# A two-helix interface on a helix-turn-helix regulator

A tryptophan near the target's N-terminus offered its broad indole ring to both helices of a 68-residue minibinder. Around it lay a largely helical, hydrophobic surface with a few acidic side chains. The target was a helix-turn-helix transcriptional regulator from Bacteroidota, possibly a single domain of it.

Target sequence: MNDKAYTKWEEMSDKSLLDTIGDFIQSHRLTQNKTQNQVAKDAGISRSTLSLLERGEKVRIDSLIQVLRVLHLLYIMDVFKIQQEISPIEYAKIKKKQRKQASHPKSKNNKKTDVEW

Starting binder: SSSSSDILVSIALRMLRRMMRRAAKRIKEEGKRKGASDEEVEKALEELYIAGMIGYLMIEQAGDDLNS

Backbone model:
Amino acid sequence: MNDKAYTKWEEMSDKSLLDTIGDFIQSHRLTQNKTQNQVAKDAGISRSTLSLLERGEKVRIDSLIQVLRVLHLLYIMDVFKIQQEISPIEYAKIKKKQRKQASHPKSKNNKKTDVEW
Amino acid sequence: SSSSSDILVSIALRMLRRMMRRAAKRIKEEGKRKGASDEEVEKALEELYIAGMIGYLMIEQAGDDLNS
């Protein structure tokens, strides 16, 4: 019913989304006491590209991914983890048998079937 | 016109929305079960929110690439 913060992106402008992502990245960079030059170098992008990203300007997705990696934030993307392309039907059968579990080096949702969908 | 790519984007966005709703439900349910603080649950939901925004932009870029 209420799709508040976690699905509200459909109601937001692209600029508003990018601003929010940029603020998130900048906040984490500053909390880690890292400069734009340091993060950009480690991410394999120019400092100007990182500055654009933090200001909510459009950058390549691979640049965004590398910045998340350098800041140790890639774990937030675990919700998108799809392993071995199991169909939704096959996935449901596996989950039914195994019950949901948070353990396993092979999952946050489980094993080698730690695909979220 | 790129009606087939628009259809693919629409399907992917619907899958994303469903995935986000299910993940948010799990976070709330696990938080209640484990006695997590409201702050801990809110932090997890905020991270999910950011991931959803990135997922949305990734789907949009893929659609743009198909149209280019």

All structures were computed, and each effect came from comparing predicted interfaces, with nothing measured. Every step altered the parent sequence, meaning the best design up to that point.

## Helix 1 beside the target's W9 and F80

Step 1 made L16I in the binder, where the leucine had rested against the target's W9 and F80. Note on L16I: predicted binding went down, and the parent sequence stayed. Isoleucine reached both rings, but the pose shifted and binder M53 lost target M12. Branching next to the backbone may have fitted these rings less well.

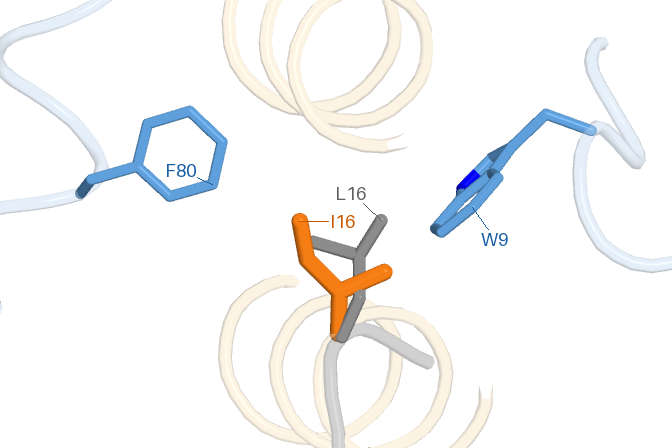
L16I beside target W9 and F80, with the old side chain gray, the new one orange and target residues blue. Each close-up shows one of several predicted models, with close polar atoms joined by dashes; the discussion ignores those that don't recur across predictions.

Step 2 made M19I, one turn along, where methionine had lain against target V79 and F80. For this variant, the predicted strength of binding grew, and M19I entered the parent sequence. Isoleucine kept the same partners in a shifted pose. The contacts did not explain the gain, though a less flexible side chain may have been easier to settle.

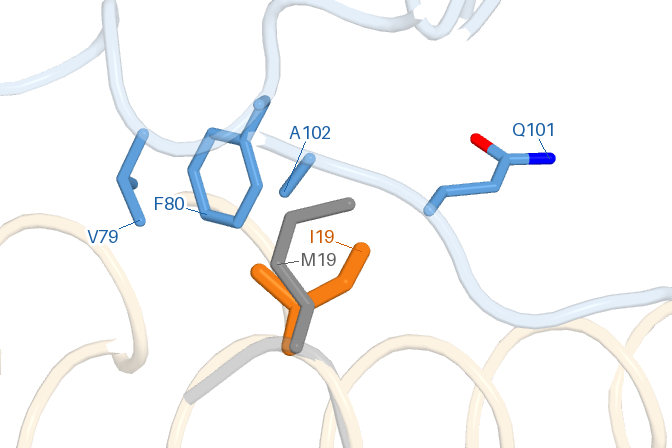
M19I with target V79, F80, Q101 and A102.

## Helix 2 and the hydrophobic floor

Step 3 combined L48I and L57E, replacing leucines that had met target V79 and L18, respectively. Together they greatly weakened predicted binding and were dropped. The model could no longer place the binder reliably. A carboxylate facing a hydrophobic patch was a plausible cause, but L48I could have contributed.

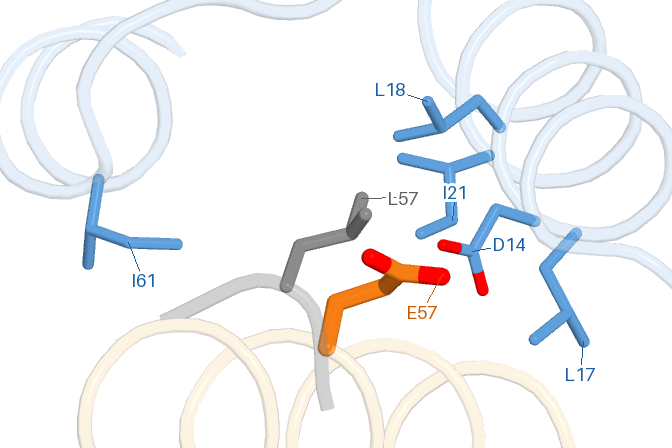
L57E with target D14, L17, L18, I21 and I61.

Step 4 made I50L, at an isoleucine nestled among target T20, F24 and I76. For the I50L variant, predicted affinity declined steeply, so I50 stayed. No dependable binding geometry emerged. Since the two residues are isomers, this site apparently depended on shape as well as hydrophobicity.

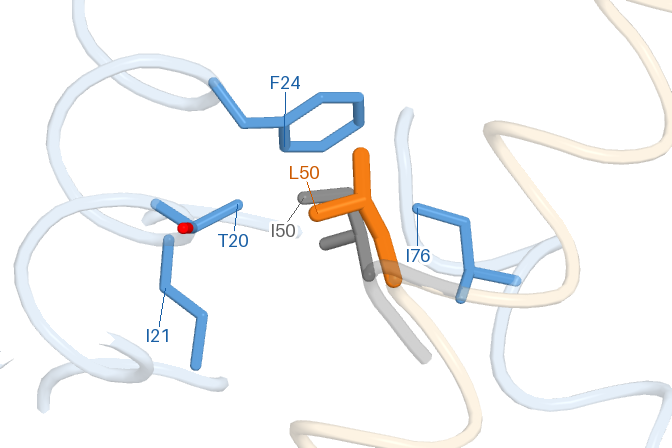
I50L with target T20, I21, F24 and I76.

Step 5 evaluated R26L with A51G. Binder R26 had no lasting target contact, while A51 sat against target I76 and F80. This binder was predicted to bind far more weakly than the parent sequence and was set aside. L26 grazed target P88, and G51 only brushed I76, V79 and F80. Despite a new hydrogen bond from binder Y56 to target D14, contacts fell away at binder I19, E47 and I50. Glycine probably removed a useful methyl group and loosened the helix, though its effect was not isolated.

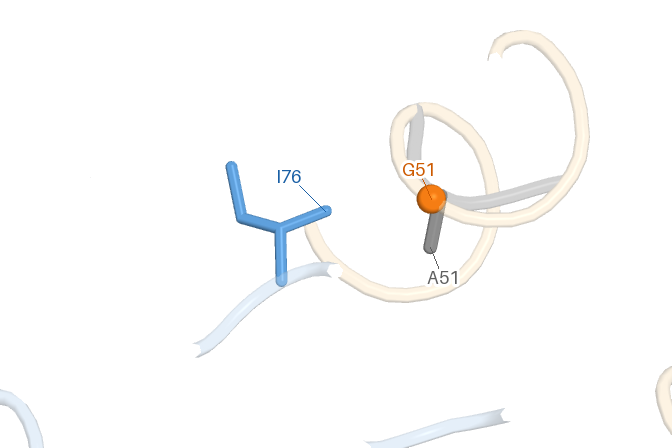
A51G beside target I76.

## The target's N-terminal region

Step 6 made L16P, again at the leucine against target W9 and F80. With this change, the complex was expected to be much less stable, and L16 was retained. The binder's placement became uncertain. Proline lacks the backbone NH needed for helical hydrogen bonding and probably distorted helix 1.

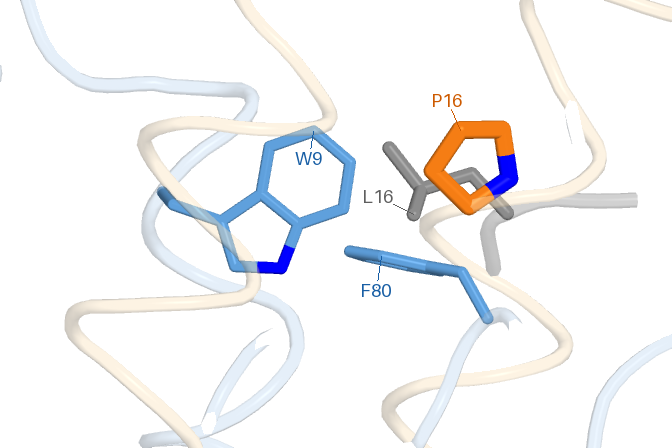
L16P with target W9 and F80.

Step 7 paired S10N with M53I. Binder S10 had made no consistent contact, whereas M53 spread across target W9, M12, L17, T20 and I21. Note on this pair: predicted binding went up, and both changes were carried forward. N10 remained uninvolved, and I53 concentrated on L17, T20 and I21. Binder Y49 gained target T20, while binder R17 lost nonpolar contact with target E10. A compact isoleucine may have seated helix 2 better, but a contribution from S10N could not be excluded.

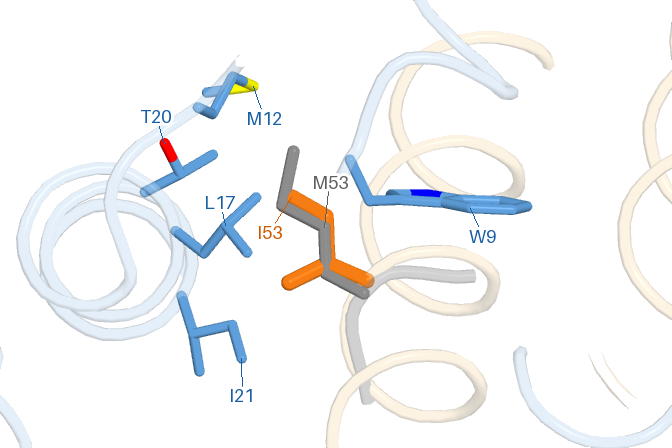
M53I with target W9, M12, L17, T20 and I21.

Step 8 made R22Y and L45N. Binder R22 had skimmed target E85, and L45 had leaned on target Y6. For this variant, the predicted strength of binding persisted at about the same level, and the parent sequence was kept. Y22 found no regular partner, while N45 hydrogen-bonded to Y6. Binder M20 lost target V79 and F80, and the salt bridge from binder K28 to target D3 disappeared. The new bond may have offset these losses.

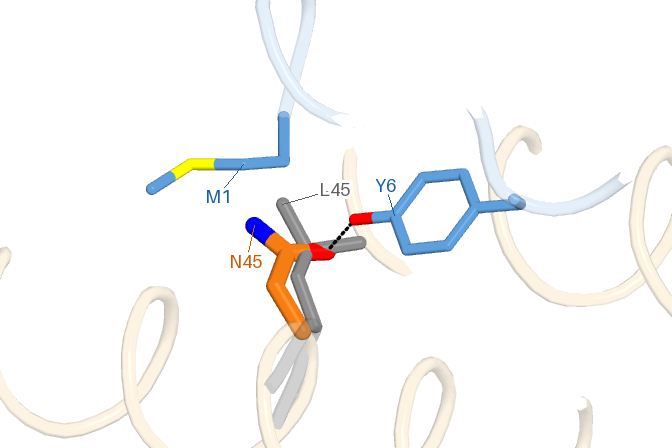
L45N with target M1 and Y6.

## Along the contact face of helix 2

Step 9 combined I54A and Y56I. Binder I54 had reached target I21, L64 and M77, while Y56 covered W9, E10 and L17. The pair sharply weakened predicted binding and was discarded. The model found no trustworthy arrangement. Shrinking both side chains probably left hydrophobic surface unfilled, though their shares could not be separated.

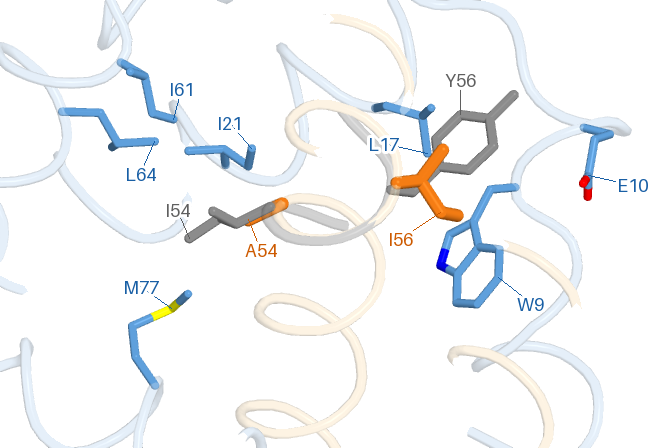
I54A and Y56I with target W9, E10, L17, I21, I61, L64 and M77.

Step 10 paired E47D with A51G. Binder E47 had hydrogen-bonded to target Y75 and lain along Y75 and I76, near A51's contacts with I76 and F80. For this variant, predicted affinity declined heavily, and neither change was kept. D47 preserved the glutamate's contacts, but G51 made only glancing ones. The pose moved, separating binder L16 and I19 from target F80, and binder E46 from target F24. Both glycine variants had thinned this patch, which suggested that the alanine's methyl mattered.

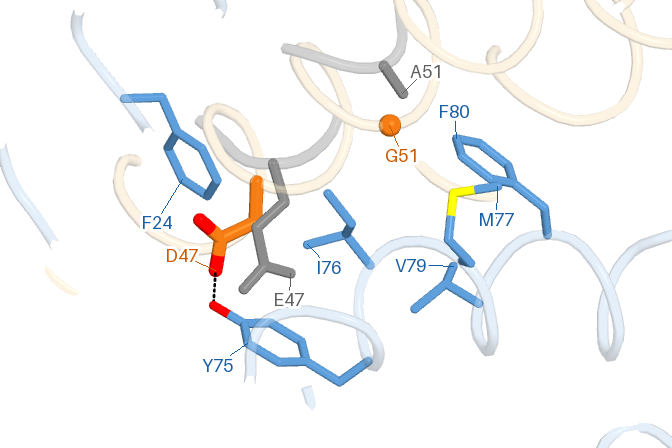
E47D and A51G with target F24, Y75, I76, M77, V79 and F80.

Step 11 evaluated E46L with Y49P. Binder E46 had touched target F24, and Y49 had spanned M1, A5, Y6 and T20. This binder was predicted to bind much more weakly than the parent sequence, which stood. Its docking could not be resolved. Proline within helix 2 was the likelier cause, although E46L was never tried alone.

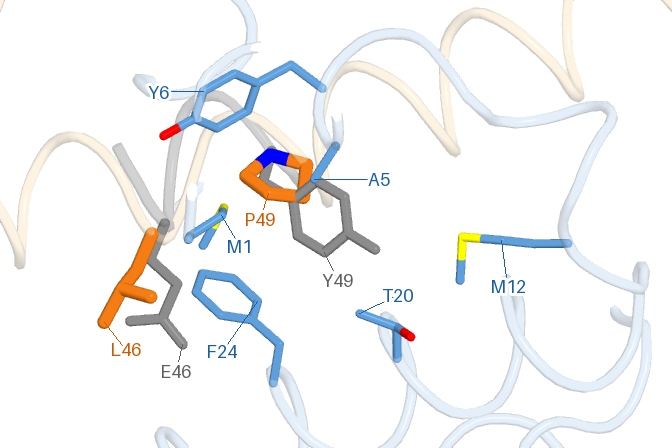
Y49P and E46L with target M1, A5, Y6, M12, T20 and F24.

Step 12 made R21S and E47R. Binder R21 had lightly touched target T7, and E47 had engaged Y75 and I76. With both changes, the complex was expected to be far less stable, so they were left behind. S21 met target M1, and R47 kept the glutamate's partners, including the Y75 hydrogen bond. Binder I27 gained target P88 and I89, but binder I54 lost target I21 and the K28 bridge to target D3 broke. These shifts did not clearly explain so large a drop.

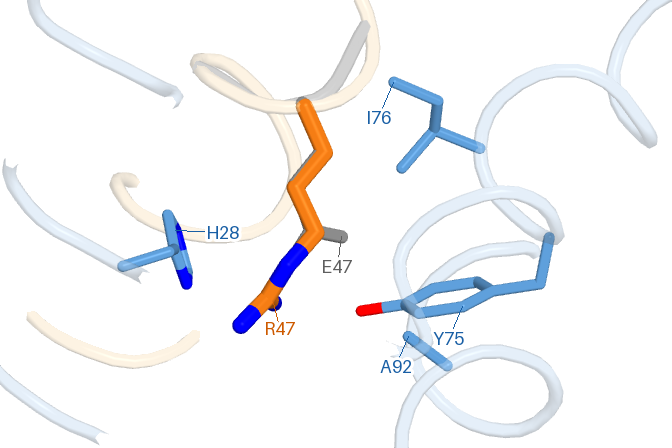
E47R with target H28, Y75, I76 and A92.

## The target helix from D14 to F24

Step 13 combined I53P and E60Q. Binder I53 had fitted against target L17, T20 and I21, and E60 had sat near the like-charged target D14. Note on this pair: predicted binding went far down, and the parent sequence remained. No convincing complex formed in the model. Proline probably disrupted helix 2, masking any benefit of removing the charge.

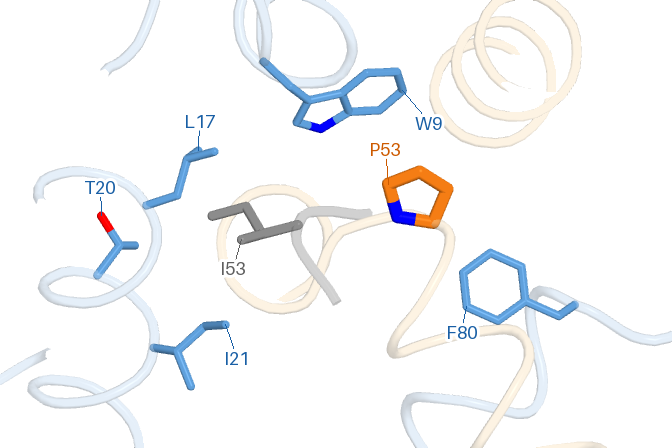
I53P with target W9, L17, T20, I21 and F80.

Step 14 made M20E and I53T. Binder M20 had contacted target W9, V79 and F80, and I53 had contacted L17, T20 and I21. For this variant, the predicted strength of binding shrank greatly, and it was not pursued. E20 retained only W9, T53 lost T20, and the pose shifted, with further losses at target D3, Y6 and T7. Both changes put polar groups against hydrophobic surface, where shedding water was probably costly.

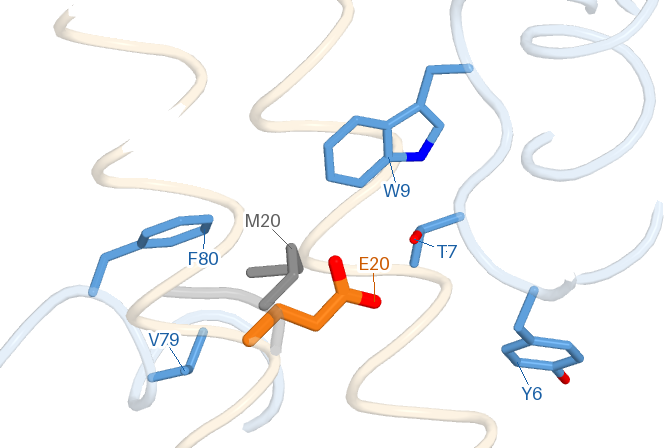
M20E with target Y6, T7, W9, V79 and F80.

Step 15 paired Y49K with E60R. Binder Y49 had covered target M1, A5, Y6 and T20, and E60 still lay near target D14. The pair strengthened predicted binding and joined the parent sequence. K49 kept A5, Y6 and T20, presumably through its aliphatic stem, while R60 formed a salt bridge with D14. Hydrogen bonds appeared from binder R17 to the target's T7 backbone, and from the binder's L45 backbone to target Y6, although binder M20 and A24 gave up contacts. Turning repulsion into attraction was a likely benefit, but neither change was isolated.

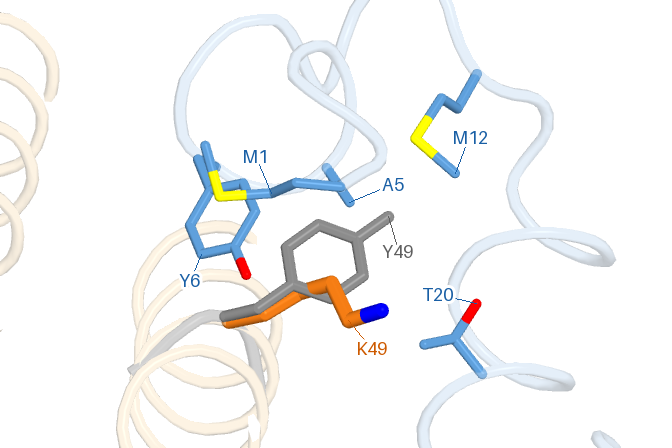
Y49K with target M1, A5, Y6, M12 and T20.

Step 16 combined L48F and I50A. Binder L48 had adjoined target V79, and I50 had filled the space among T20, F24 and I76. For this variant, predicted affinity declined markedly, and both changes were rejected. F48 still met V79, but A50 reached only F24, and binder I19, E46 and E47 lost contacts. An underfilled site at position 50 would agree with the shape sensitivity seen for I50L, though L48F may have added to the loss.

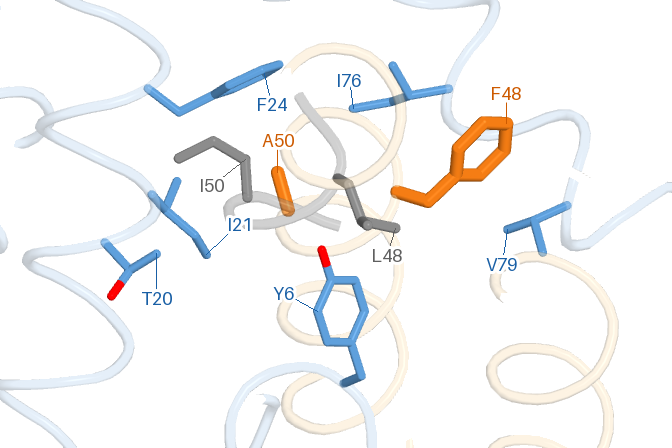
I50A and L48F with target Y6, T20, I21, F24, I76 and V79.

## What the target wanted

The best design came from step 15 and carried S10N, M19I, Y49K, M53I and E60R. Its interface was modelled with confidence, and it was predicted to bind far better than the start.

Final binder: SSSSSDILVNIALRMLRRIMRRAAKRIKEEGKRKGASDEEVEKALEELKIAGIIGYLMIRQAGDDLNS

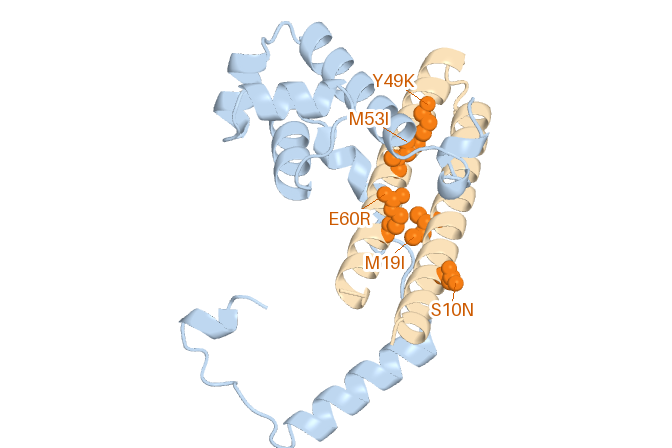
The final complex, with the target pale blue, the binder pale orange and side chains that differ from the start as orange spheres.

The predictions favored closely fitted hydrophobic side chains at the center. Single changes supported binder L16 against target W9 and F80, I19 against F80, and I50 among T20, F24 and I76. Paired changes suggested keeping binder A51 against target I76 and F80, I53 against L17, T20 and I21, I54 against L64 and M77, and an aromatic Y56 over W9 and L17.

Around that center, the predictions favored binder R60 opposite target D14, R17 opposite E10, and E47 beside Y75. Lysine could serve at position 49, and position 45 appeared to tolerate a polar partner for target Y6. They argued against proline in either helix, glycine at 51, smaller side chains in the core, and polar replacements at 20, 53 or 57, though most of those changes came in pairs. Even an exchange of leucine and isoleucine could be predicted to cost binding, so each hydrophobic site seemed to need its own shape.